A phenylalanine on a strand of the naphthalene 1,2-dioxygenase system ferredoxin subunit sits at the center of our binding site, flanked by loops that mix nonpolar and acidic side chains. The binder is a 64-residue minibinder with two helices. All structures and outcomes here are computed, not measured.

Target sequence: MTVLNKKQSFIYETKAWRIVMSWIGVCDAEQVQEDFPFSGNVEGKEIGVYLIDGEYYALEDVCPHAYALLSQGFVEDGKVECPLHEAVFDVKTGQCLHGPGGRNLNRYPVRVFENQIQITFVEETVA

Starting binder: SEEEYRREYEEYIRDLRRAKADYKRIYRRNRKTDDGALEEAFRLYVERLDEIKEEYEEFLRANQ

Predicted complex (target, then binder):
């Protein structure tokens, strides 16, 4: 059980729909290093957190091409390479730069709050 | 102690970095070879990462 999984939610409502935004704790900021991303399961999703040029980025961690975690691969020049296949992704945008039949990675908003890395899953529901 | 926790965390990070560096050398030599050597090395690499994590978590449990 981790104390970093506290959830903070903000709800904005209009006539026909509302947006739910929840910030979920992932890890301490020190656990994310320039050349060594953090990997963790956050509410059932494998998430990788990267530090590039002083800014944090959160991406889905399962490589679209194979059963491998991208955070276990190689980070250079703002790119991550899958540890098993030659798939390469831009960390800042999630864009697939190289690899057969690849798709872009899902990105998650990230912030630092009280020295904790937090991400959000933005959900839209119709009231 | 605080000093003991810091030393263990630094060793944990160093071990993770070493495991990745060792695997990266194998990856560079074998990424275009289709004889199963890369998949075997990858399995061993992931096992080593899991071992390192479990050792660290055991330390945390034993010192709580």
């Amino acid at each position: 059980m981790t104390v970093l999984n506290k959830k903070q939610s903000f709800i904005y409502e209009t006539k026909a729909w509302r947006i739910v935004m929840s910030w979920i704790g992932v890890c301490d900021a020190e656990q994310v290093q320039e050349d060594f991303p953090f990997s963790g399961n956050v509410e059932g999703k494998e998430i990788g957190v990267y530090l590039i040029d002083g800014e944090y980025y959160a991406l889905e961690d399962v490589c679209p091409h194979a059963y491998a975690l991208l955070s276990q691969g190689f980070v250079e020049d703002g790119k991550v390479e899958c540890p098993l296949h030659e798939a390469v992704f831009d960390v800042k945008t999630g864009q697939c730069l190289h690899g057969p039949g690849g798709r872009n990675l899902n990105r998650y908003p990230v912030r630092v709050f009280e020295n904790q890395i937090q991400i959000t899953f933005v959900e839209e529901t119709v009231a | 102690s605080e000093e003991e926790y810091r030393r263990e965390y630094e060793e944990y990070i160093r071990d993770l970095r070493r495991a990745k560096a060792d695997y990266k050398r194998i990856y560079r030599r074998n990424r275009k070879t289709d004889d199963g050597a890369l998949e075997e090395a990858f399995r061993l690499y992931v096992e080593r990462l899991d071992e390192i994590k479990e050792e660290y978590e055991e330390f945390l449990r034993a010192n709580q």

That phenylalanine is the target's F74, and the binder's first helix surrounds it with K20, Y23, K24 and Y27. One target loop offers D35 and F36, and another offers P83, L84, H85 and E86. From the binder's second helix, F42 rests against the latter loop, while Y45 and L49 meet target Q72. Each trial mutates the running best, initially the starting binder, and only improvements are carried forward.

Trial 1 makes Y27I in the first helix, and predicted affinity is lower. Tyrosine lies against target F74, E81 and P83 and hydrogen-bonds to E81 and the H85 backbone. Isoleucine keeps only F74, probably because it is shorter and has no hydroxyl.

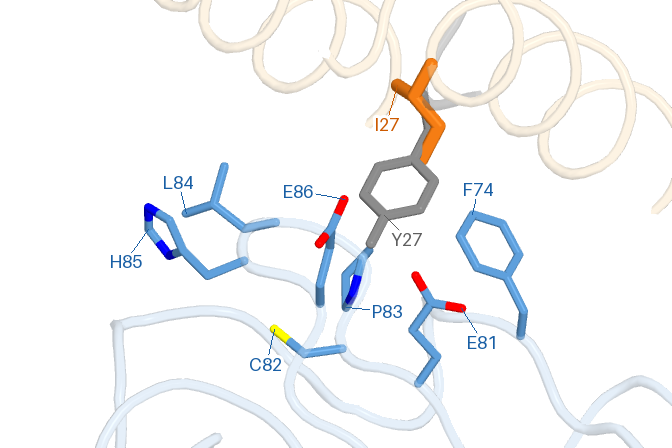
Y27I, with the old side chain in gray, the new one in orange, and target residues including F74, E81 and H85 in blue. These views use one predicted model apiece and draw its polar contacts as dashes; a bond that most other predictions lack is treated as absent in the text.

In trial 2, K20D is predicted to bind far worse. This first-helix lysine runs along target F36, Q72 and F74 and hydrogen-bonds to the backbone of S71 and G73. The variant cannot be placed reliably, but a short, negative side chain plausibly suits backbone oxygens poorly.

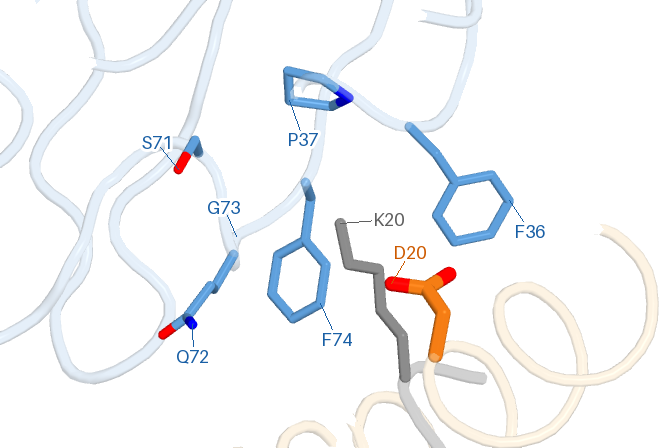
K20D beside target F36, S71, Q72, G73 and F74.

Trial 3, R17N in the first helix, has a strongly negative predicted effect. Arginine forms a salt bridge with target D35, hydrogen-bonds to Q33 and touches F36. Asparagine yields no dependable complex, perhaps for want of both reach and charge.

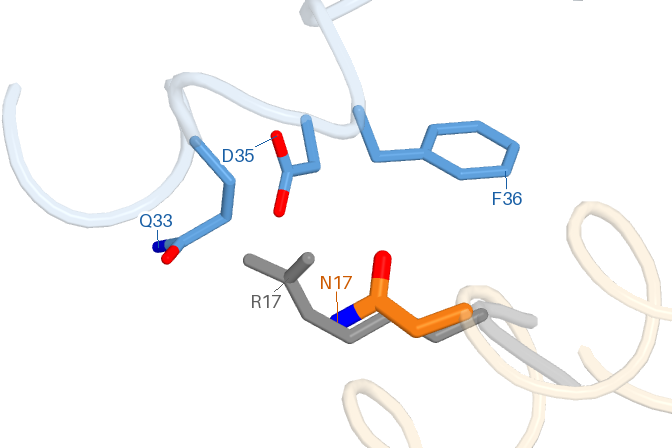
R17N with target Q33, D35 and F36.

K24I, in trial 4, is computed to be very unfavorable. Lysine leans on target F74 and pairs with E76, whereas the variant's position is uncertain. This spot on the first helix may prefer a flexible, polar side chain to a purely hydrophobic one.

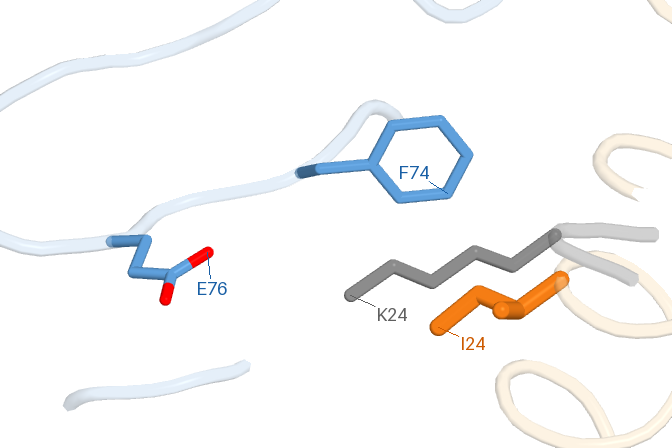
K24I next to target F74 and E76.

Trial 5 combines D35P in the binder's loop with F42R, and predicted affinity is much lower. Binder D35 has no stable contact, while F42 covers target A68, P83 and L84. No trustworthy arrangement emerges. A charge on that nonpolar patch could be responsible, as could a proline that distorts the loop.

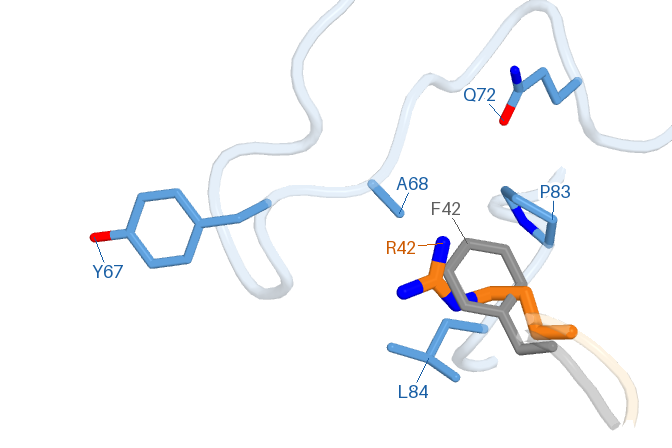
F42R near target A68, P83 and L84.

Trial 6 pairs Y23L with K32N and is expected to reduce affinity sharply. Binder Y23 contacts target F74 and P83 and hydrogen-bonds to the P83 backbone, while K32, in the binder's loop, only grazes target E86. The variant's placement is unreliable. Losing the tyrosine seems the likelier cause, though neither mutation is isolated.

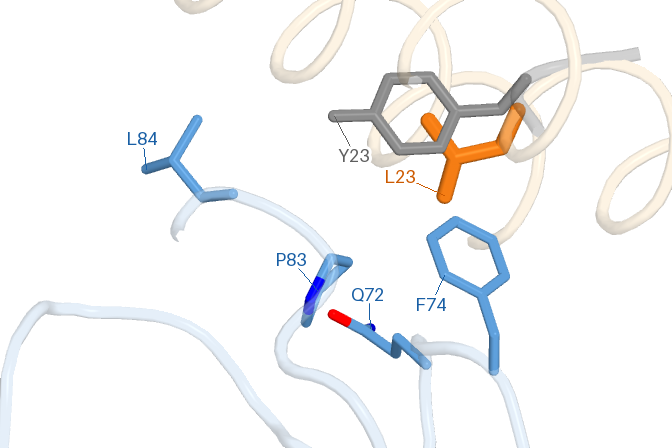
Y23L, laid onto the earlier design's pose, with target F74, P83 and L84.

Trial 7 introduces K20R and E55R, leaving predicted affinity about the same. R20 keeps target F36 and F74 but trades lysine's backbone partners for a salt bridge and a backbone hydrogen bond with target D35. Position 55, in the second helix, makes no steady contact either way. Binder Y9 gains a bond to the target's E30 backbone, and binder R17 leaves F36. Gains and losses seem to balance.

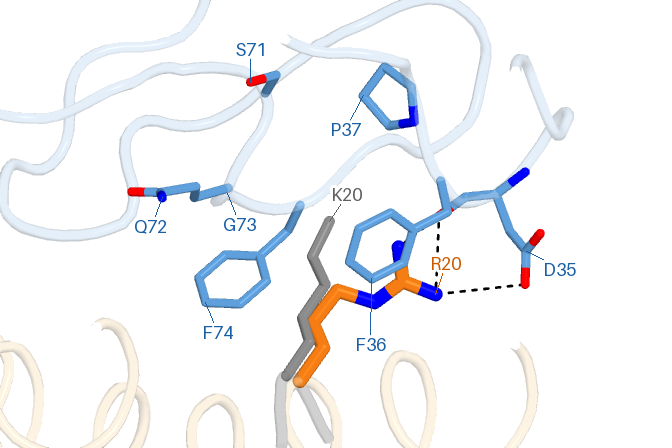
K20R among target D35, F36, G73 and F74.

With K20Q in trial 8, the design is predicted to bind worse. Glutamine retains target F36, F74 and the G73 backbone bond but loses S71 and Q72, and binder R17 again slips off F36. Unlike arginine, it gains no salt bridge in return, which suggests that positive charge helps here.

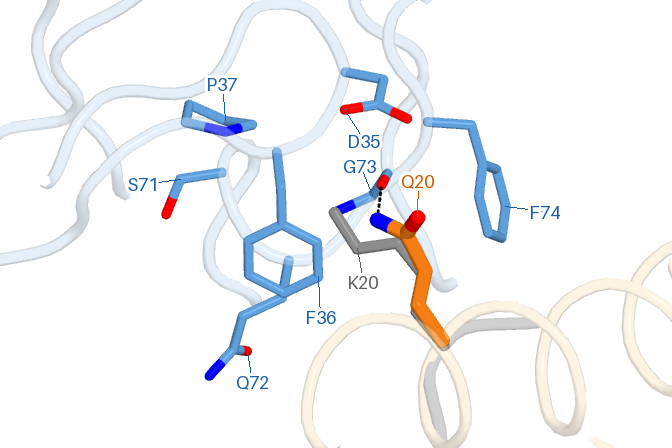
K20Q with target F36, S71, G73 and F74.

Trial 9 makes R17H and Y27L, and the predicted effect is strongly negative. The mutations remove the arginine that pairs with target D35 and the hydroxyl that bonds to target E81 and H85. Either loss may matter, and the modelled complex is too uncertain to show new contacts.

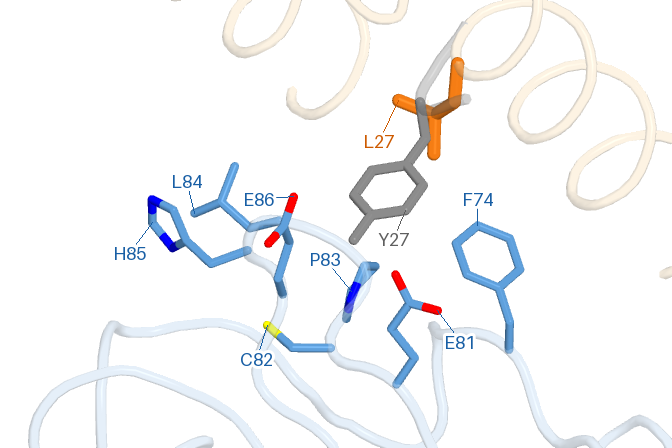
Y27L beside target F74, E81, P83 and H85.

F42L, in trial 10, is computed to be roughly neutral. Leucine keeps target P83 and L84 but gives up A68, so a smaller hydrophobic side chain appears adequate. Elsewhere, binder Y9, I13 and R17 gain contacts with target E30, Q33 and D35, while R17 loses target F36 and K20 loses target S71 and Q72.

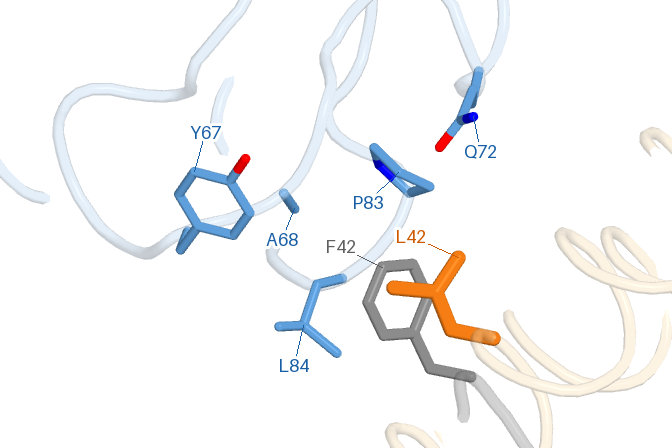
F42L against target A68, P83 and L84.

Trial 11 makes I13M in the first helix, and predicted affinity is higher. Isoleucine only brushes target Q33, whereas methionine reaches target F36, probably because its longer, flexible chain can settle against the ring. The salt bridge from binder K24 to target E76 disappears. I13M joins the running best.

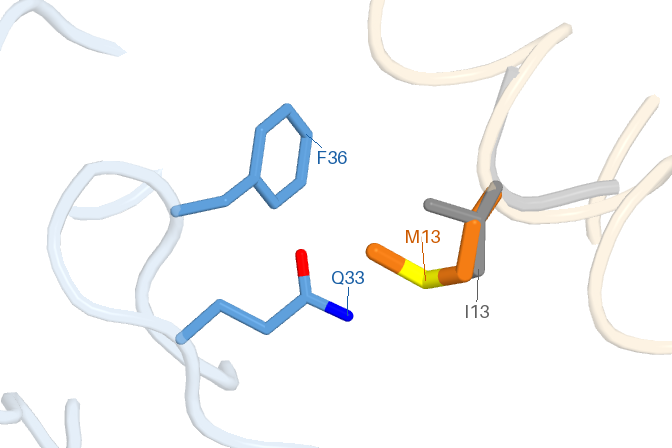
I13M with target Q33 and F36.

Trial 12 combines Y9N and Y27L, both in the first helix, and is expected to reduce affinity. N9 loses tyrosine's contact with target Q31, and L27 keeps only target F74. Binder K20 also lets go of target S71 and Q72. Thinner packing at both ends of the interface is a plausible cause.

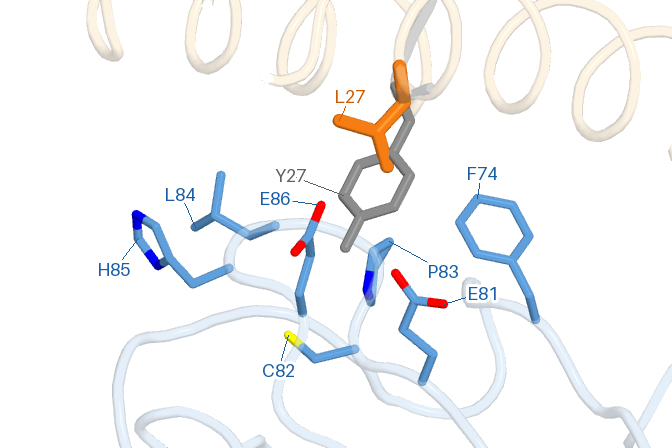
Y27L near target F74, E81 and P83.

In trial 13, K20R with Y27I is predicted to bind about as well as the running best. R20 switches to target D35, I27 retains only target F74, and binder R31 loses its packing against target E86. Since Y27I alone is unfavorable in trial 1, arginine may be compensating, although M13 is now present too.

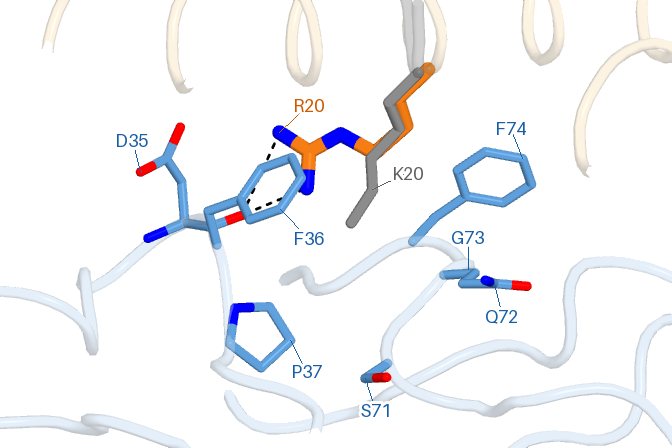
K20R beside target D35, F36 and F74.

Trial 14 tries K24F, and predicted affinity is far lower. Both side chains touch target F74, so the contacts do not explain the result. It echoes K24I, even though the running best already lacks the salt bridge to target E76.

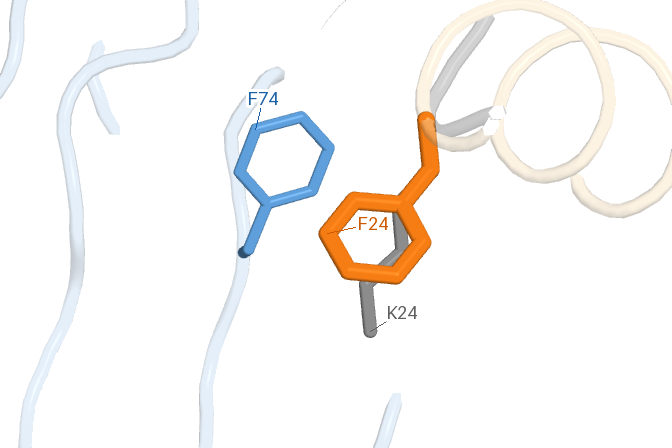
K24F next to target F74.

K20R and Y27F, in trial 15, have little predicted effect. R20 again engages target D35. F27 lies against target F74, E81, P83 and L84 without tyrosine's hydrogen bonds, and binder R31 loses target E86 altogether. The hydroxyl appears dispensable, at least alongside R20.

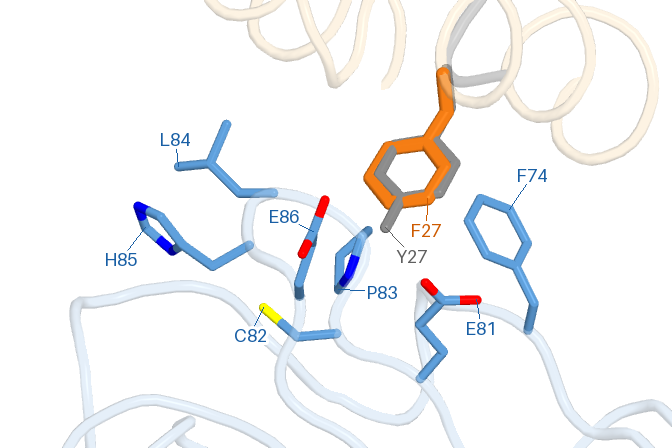
Y27F among target F74, E81, P83 and L84.

Trial 16 pairs K20R with E58R, and predicted affinity is essentially unchanged. Position 58, in the second helix, has no lasting contact before or after. R20 exchanges target S71, Q72 and G73 for D35, apparently an even trade.

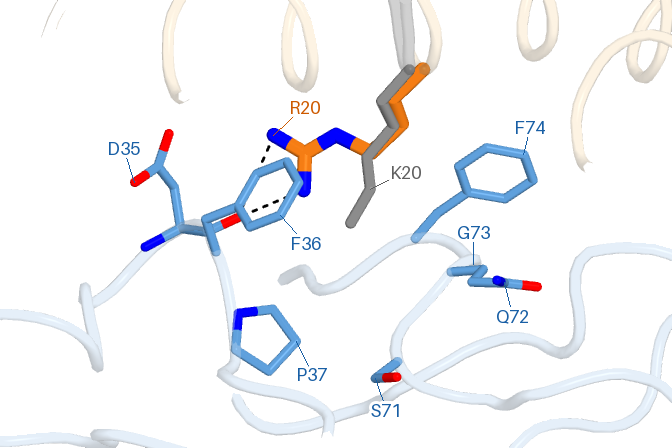
K20R with target D35, S71, Q72 and G73.

Trial 17 makes Y23G and E57K and is computed to be highly unfavorable. Binder E57, in the second helix, has no steady partner, whereas Y23 holds target F74 and P83. The variant has no reliable binding position. Glycine removes the ring and may loosen the helix, although E57K could also contribute.

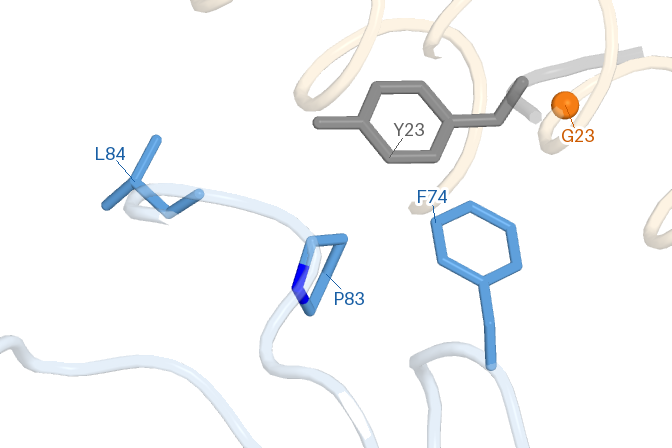
Y23G near target F74, P83 and L84.

Trial 18 pairs Y9F with K20R and is expected to enhance affinity. F9 touches target E30 as well as Q31, and R20 makes its usual switch to target D35. Binder M13 adds target Q33, and binder K53 hydrogen-bonds to the target's S39 backbone. The earlier K20R combinations are neutral, which hints at F9 or at cooperation between the two, but neither is tested alone. Both enter the running best.

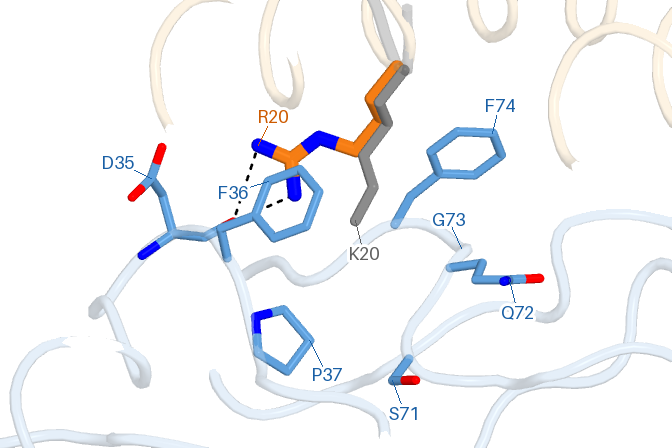
K20R alongside target D35, F36 and F74.

Trial 19, R31K in the binder's loop, leaves predicted affinity about level. Lysine preserves both the packing and the salt bridge with target E86, suggesting that either positive side chain serves. R31 stays.

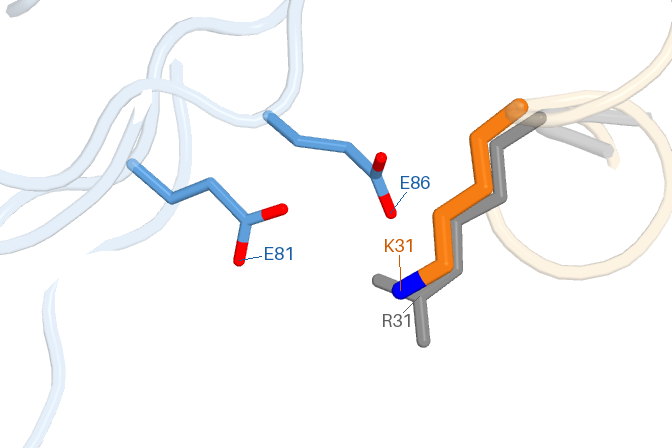
R31K with target E81 and E86.

The overall best carries Y9F, I13M and K20R and is predicted to bind far better than the start, with a confidently modelled interface.

Final binder: SEEEYRREFEEYMRDLRRARADYKRIYRRNRKTDDGALEEAFRLYVERLDEIKEEYEEFLRANQ

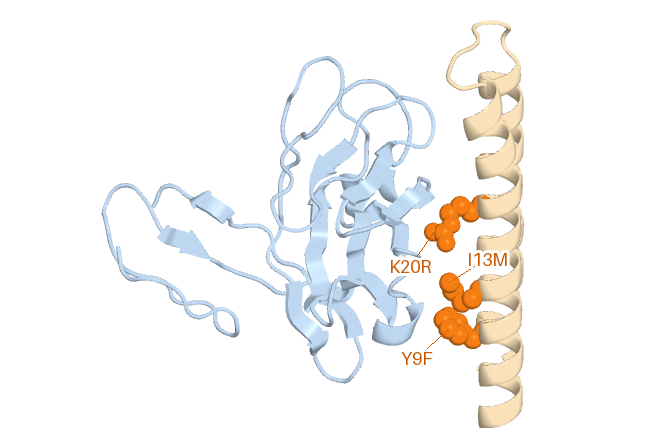
The whole final complex, with the target in pale blue, the binder in pale orange, and the side chains changed by Y9F, I13M and K20R as orange spheres.

Against this target, the predictions favor a helix that covers F36 and F74 and sends long, positive side chains toward the acidic groups and backbone oxygens around them. In the binder, that means arginine at 17, lysine or arginine at 20, and lysine at 24. Methionine at 13 extends the packing onto target F36, and phenylalanine at 9, alongside R20, reaches target E30 and Q31.

Around the target's P83 loop, they favor binder tyrosines at 23 and 27, although 27 tolerates phenylalanine or isoleucine when M13 and R20 are present. Position 42 accepts phenylalanine or leucine, and position 31 accepts arginine or lysine opposite target E86. Binder L16, L38, Y45, L49 and K53 also make contacts but remain untested.

The predictions argue against asparagine at 17, aspartate or glutamine at 20, and hydrophobic replacements at 24. Removing the ring at 23 or placing a charge at 42 also looks unfavorable, though that evidence comes only from paired mutations.